The target is a SWIM-type domain-containing protein from rosids, possibly a single domain of it.

Target sequence: MESVASNSTSPDHRHRHRRFGLTQPVSDRIARALRHQLLLLHRSDSLFFVLGATANVYTVNLSSNPSCTCPDRVTPCKHILFVFMRVLGVSPDDKCLRRRTLRPCQLSRLLSTPTLPEAMAGATLRERFHQLFFPSKE

Starting nanobody, numbered sequentially along the chain: QVQLQESGGGLVQPGGSLRLSCAASGSIPGFILVGWYRQVPGKERELVATINSDGSTNFADSARGRFTISRGNAKNTVYLQMNNLKPEDTAVYYCWSQAGVRSLLPTWGQGTQVTVSS

Computed backbone of the complex, before any changes:
């Protein structure tokens, strides 16, 4: 399910002295979040479990400072952007995609937004993740 | 491989307080994301509270205003302080963590029982 993560692609360009006077790095990450085969496995309130393109599972926590367990050091990463746009339906033009933090009202509204079905993994895969995520002994 | 151990559960009267602890052992890059879940028999586990590495927190509606979550400094411990407990808070509480950047599955503790009863 998740043991072969060697092909994880990271937009880690920090040491190449890239000078970003524009939103170019976020624009690139937005494009990847729209194109890549990312799927939602499960949602628990503010936690979103995202199946990445390399079959790893990354957890996005939609807090006032959204975070992700992926190795990408640039935030928001493509997994956070996937949650905003494809799971919660936020427009690619929305300014919240370019901010590091969310205001309390924005956060509350996003957390109350229903999951778009198109972002969800198939039922079989969601059931398998649920069985692995929740131990059968309780 | 990370192991999580909860402690602090018990029997308490309505209106009382309990403090749950979640301690991590084994080789840990640190708690990046920690959550507390609870489970009532016959139901699925539900999220109660989360804390990120930067200290920001979220709470389920049922816990907001009554519970707080905090991290111990470098001791790899997370606490859930539960105040003004109600009978509907009775459940097994599980610590959960997606520890490390290369963890493929979350790590669960074994659970600690909280019973709120007169």

All structures and binding outcomes here are computed predictions, not measurements.

Would N52L, in the binder's CDR2, be preferred over the starting design? No, it is predicted to bind far worse. N52 hydrogen-bonds to target N61, S63 and S67, which a leucine side chain cannot do. The variant has no reliable pose, suggesting that this polar network helps position the binder.

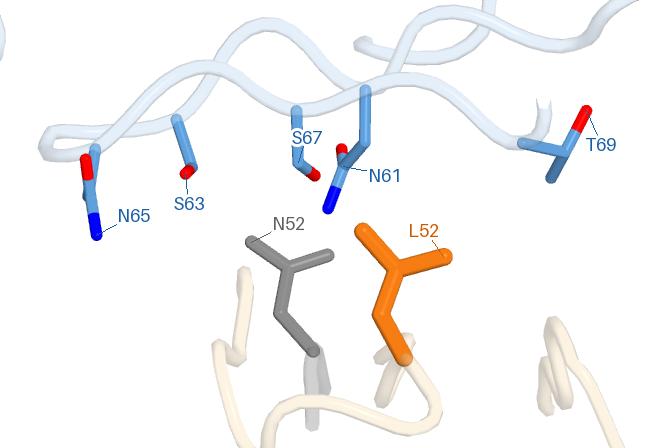
N52L beside target N61, S63 and S67, with the old side chain gray, the new one orange and target residues blue. These views use one predicted model apiece and draw its polar contacts as dashes; the text follows the consensus of the predictions, so the two can differ.

What would you expect G100R with V101G, in CDR3, to do? Strengthen predicted binding greatly. G100 has no steady contact, whereas arginine hydrogen-bonds to the backbone of target C70 and lies against target R73 despite their like charges. V101 only grazes target T69, while glycine forms a backbone-to-backbone hydrogen bond with it, perhaps through added flexibility. Either replacement could be responsible, and both enter the baseline, the best design so far.

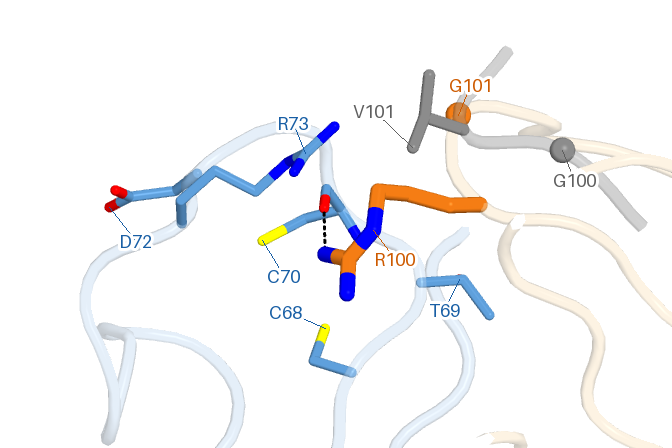
G100R and V101G near target T69, C70 and R73.

Is L33V with N58E a gain, a loss or neutral? A large predicted loss. In CDR1, L33 rests on target L47 and N61, but the shorter valine hardly reaches N61. In CDR2, glutamate lies against target S46 and S63 without asparagine's hydrogen bonds to S46 and the L62 backbone. Both changes may contribute.

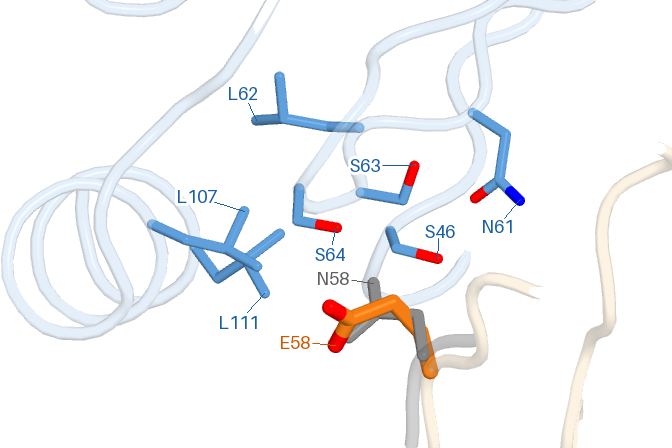
N58E near target S46, L62 and S63.

Would A99Y with R100F beat the baseline? No, the model ranks it far lower. A99 brushes target T69, and tyrosine finds no steady partner. Phenylalanine gives up arginine's contacts with target C70 and R73, and binder G101 loses its bond to T69. These aromatic rings seem poor substitutes for backbone hydrogen bonds.

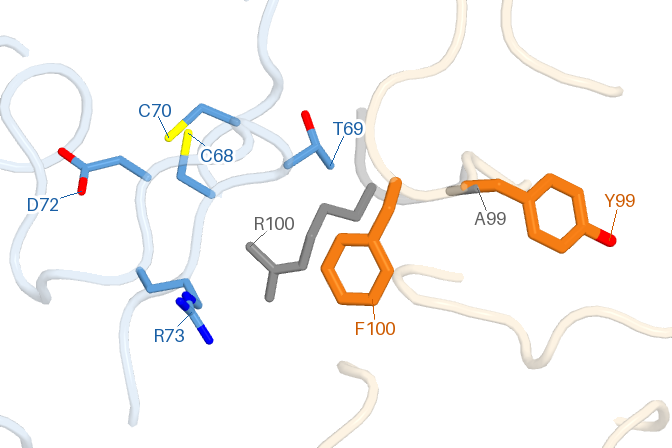
A99Y and R100F near target T69, C70 and R73.

How might L33I with S103N affect binding? It is predicted to strengthen it. Isoleucine keeps leucine's contacts with target L47 and N61 and adds T59, so its branching may fit better. In CDR3, asparagine loses serine's contacts with target N56 and V57, including a hydrogen bond. Elsewhere, binder E44 gains a salt bridge to target K137. Neither replacement is tested alone, and both are carried forward.

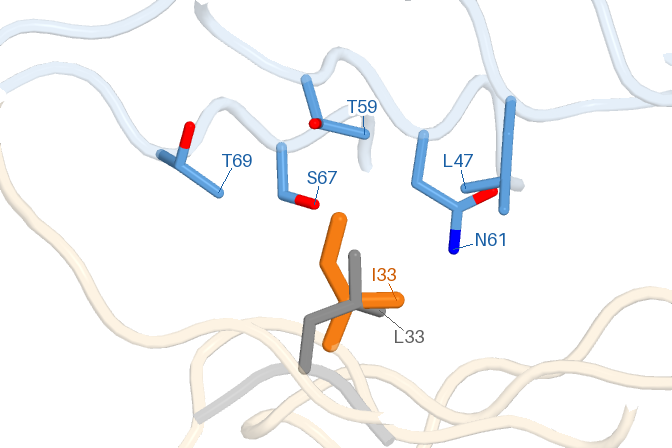
L33I near target L47, T59 and N61.

Does N52S with S56D count as gain, loss or neutral? Neutral in the model, so the baseline stays. Serine at 52 gives up three hydrogen bonds and only skims target N61. Aspartate at 56 keeps the bond to target S63 and adds bonds to the S64 and N65 backbone, possibly compensating.

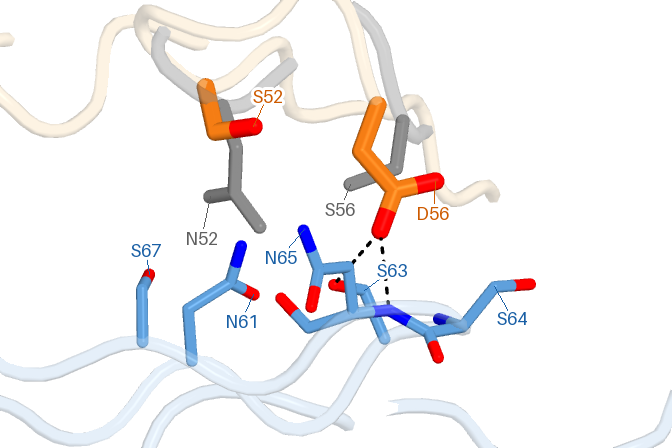
N52S and S56D near target N61, S63, S64 and N65.

Would S56L be favored over the baseline? No, predicted binding is much weaker. Leucine trades serine's hydrogen bond to target S63 for contact with N65. This polar loop appears to suit a short hydrogen-bonding partner.

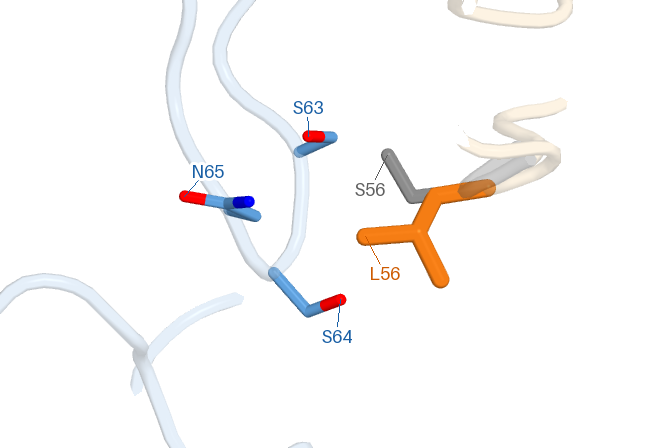
S56L near target S63, S64 and N65.

What should D54E, in CDR2, do to binding? Probably nothing, the model says, and it is not kept. The longer glutamate loses aspartate's hydrogen bond to target N65, while binder N52 gains one to the N65 backbone, which may balance it.

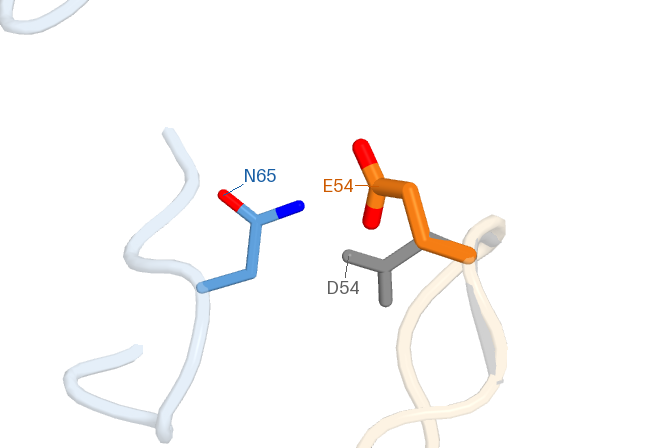
D54E beside target N65.

Is N52H with A99F a gain, a loss or neutral? A large computed loss, with no dependable pose. Histidine can hydrogen-bond, but its ring may not fit where asparagine meets target N61, S63 and S67. Phenylalanine also adds bulk beside target T69, so the cause is unresolved.

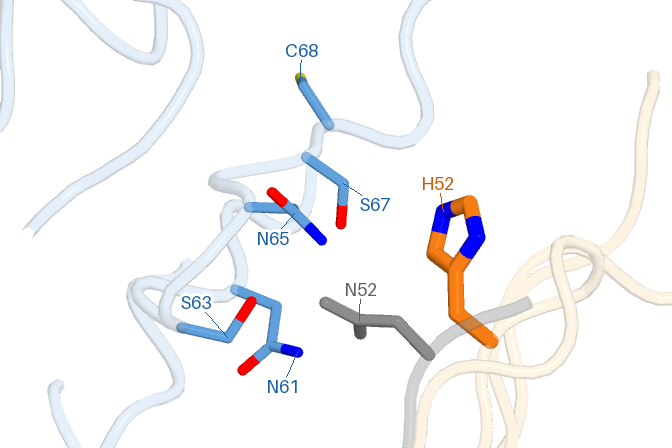
N52H near target N61, S63 and S67.

Would N52Y with A99Y improve on the baseline? No, it is predicted to be far worse, and the model cannot place it confidently. Large rings replace both the compact amide at 52 and the alanine beside target T69. Crowding at either site is plausible.

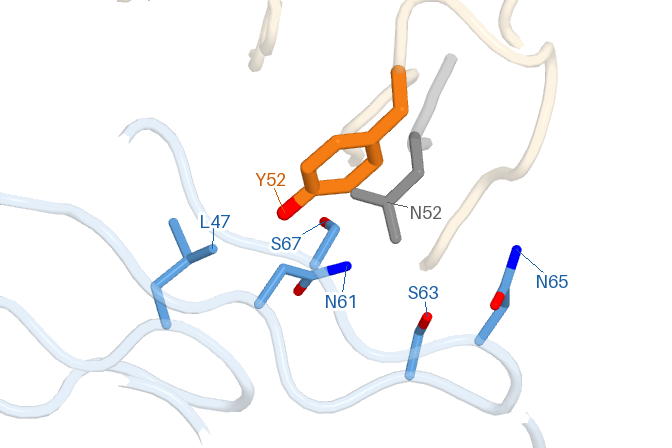
N52Y near target N61, S63 and S67.

What would you expect from I33E? Much weaker predicted binding, without a settled pose. Isoleucine sits against target L47, T59 and N61, and glutamate probably pays a heavy price for bringing a charge into that uncharged patch.

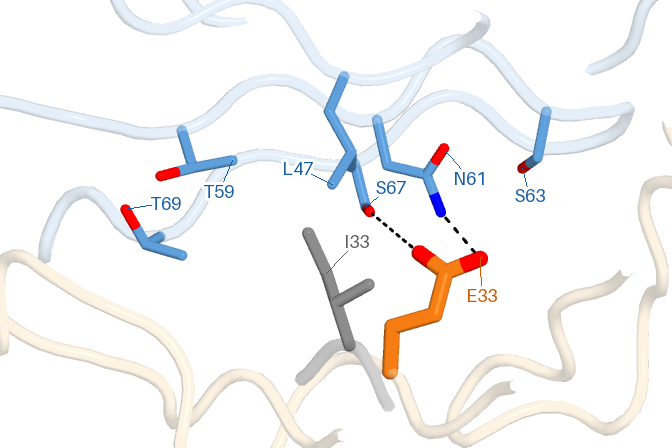
I33E near target L47, T59 and N61.

Would you call I33L with S56R a gain, a loss or neutral? A large predicted loss. Leucine keeps target N61 but loses L47 and T59. Arginine at 56 touches target N65 and drops the bond to S63, just as leucine does there, again suggesting that the bond matters, though both replacements may cost something.

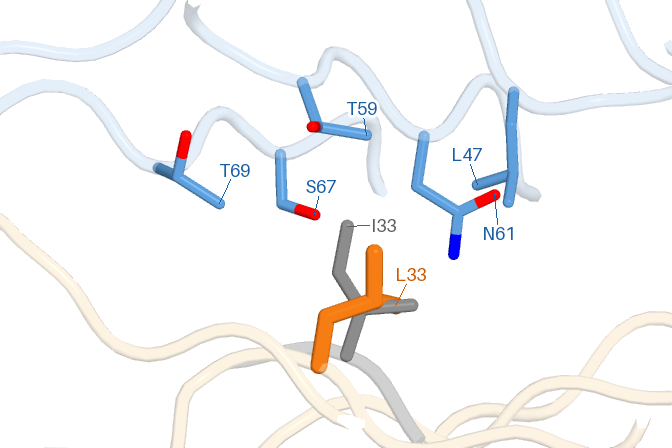
I33L near target L47, T59 and N61.

Would N52L with N103Y be preferred? No, it is modeled as far worse, with no trustworthy pose. N103 has no steady contact to lose, while N52L removes the bonds to target N61, S63 and S67. Since N52L alone has a similar effect, this trial says little about tyrosine.

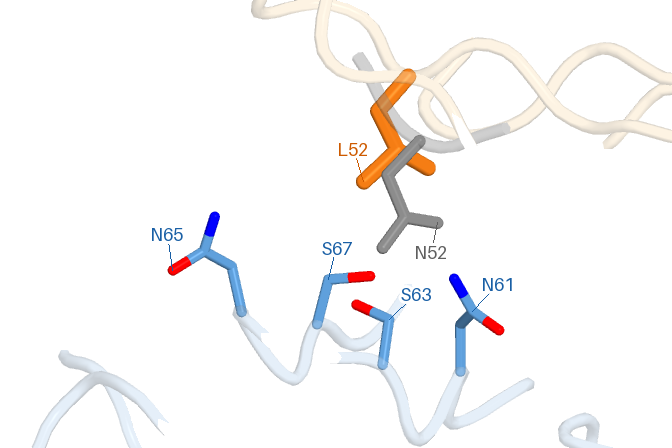
N52L near target N61, S63 and S67.

What might N58T do to binding? Strengthen it, by the model's estimate, and it joins the baseline. Threonine keeps the hydrogen bond to target S46 and the contacts with S46 and S63, but loses asparagine's bonds to N61 and the L62 backbone. Binder E44 loses its salt bridge and settles against target H130. These contacts do not readily explain the gain.

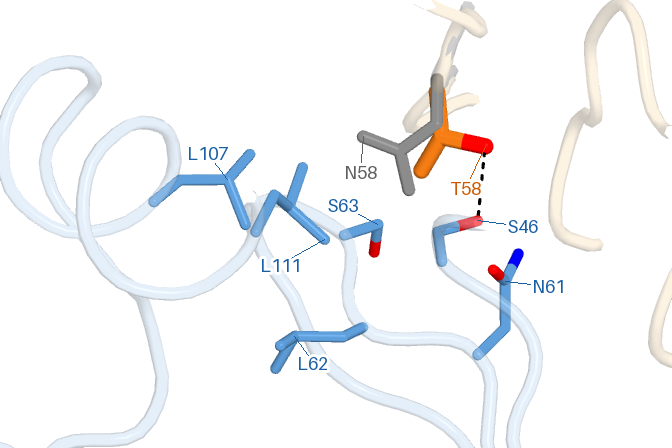
N58T near target S46, N61, L62 and S63.

Is I33Y with Q98N a gain, a loss or neutral? A large predicted loss. Tyrosine only grazes target T59, losing isoleucine's fit against L47 and N61. In CDR3, asparagine keeps glutamine's hydrogen bond to target T59 but no longer nestles against T59 and T69. Poorer packing at either position could explain the result.

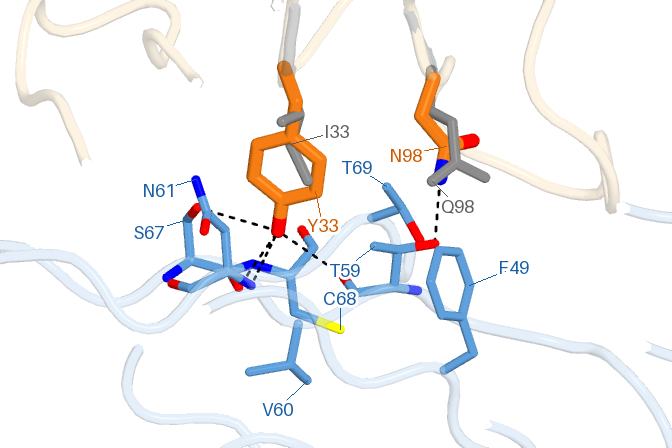
I33Y and Q98N near target T59, N61 and T69.

Would N52S with T58N outperform the baseline? No, it is predicted to bind worse. Serine at 52 bonds to target N61 but not S63 or S67. Asparagine at 58 regains its bond to the target L62 backbone, yet undoes a favorable replacement, so serine's share of the loss is unclear.

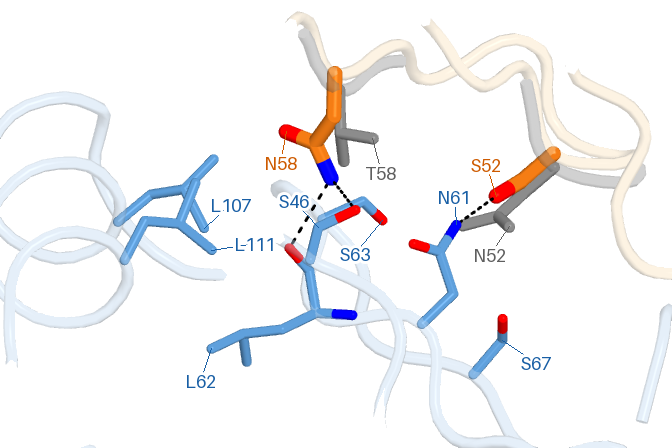
N52S and T58N near target S46, N61, L62 and S63.

How would I33L with T50I affect binding? The model expects them to weaken it. Leucine keeps target T59 and N61 but exchanges L47 for T69. In CDR2, isoleucine at 50 still touches target L47 but lacks the hydroxyl that bonds threonine to N61. Either change may be at fault.

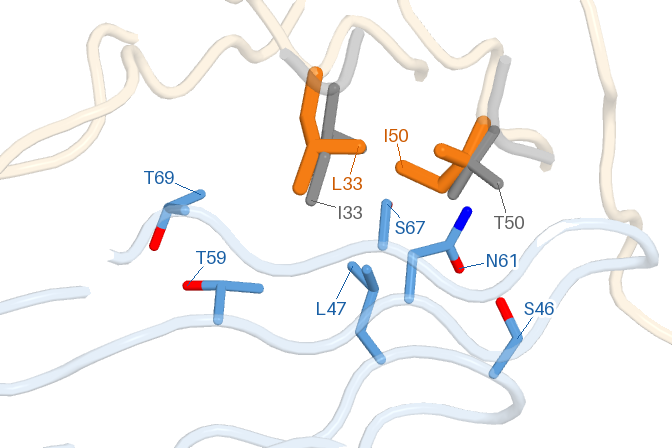
I33L and T50I near target L47, T59 and N61.

The best design overall carries L33I, N58T, G100R, V101G and S103N. It has a confidently modeled interface and is predicted to bind far better than the start.

Final sequence: QVQLQESGGGLVQPGGSLRLSCAASGSIPGFIIVGWYRQVPGKERELVATINSDGSTTFADSARGRFTISRGNAKNTVYLQMNNLKPEDTAVYYCWSQARGRNLLPTWGQGTQVTVSS

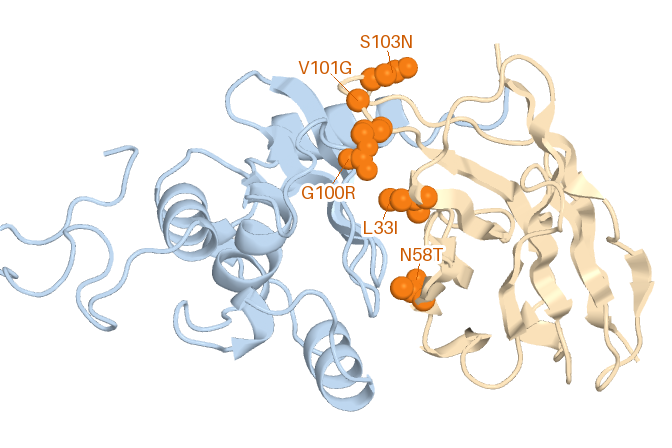
The final complex, with the target pale blue, the binder pale orange and side chains that differ from the start as orange spheres.

Against this target, the predictions favor a branched, nonpolar side chain at binder position 33, with isoleucine covering target L47, T59 and N61. In CDR2 they favor compact hydrogen-bonding residues: T50, N52, S56 and T58 meet target S46, N61, S63 and S67, while position 54 accepts either aspartate or glutamate. In CDR3 they favor Q98 against target T59 and the R100 and G101 pair bonding to the target backbone at C70 and T69. Binder framework residues Y37, R45 and W108 cover the target's F133 to P135 stretch, though no trial tests them.

The predictions argue against glutamate at binder position 33 and leucine at 52 or 56. Designs with rings at 33, 52, 99 or 100, or arginine at 56, also fare poorly in the model, but those replacements all come in pairs, so the warnings are less certain.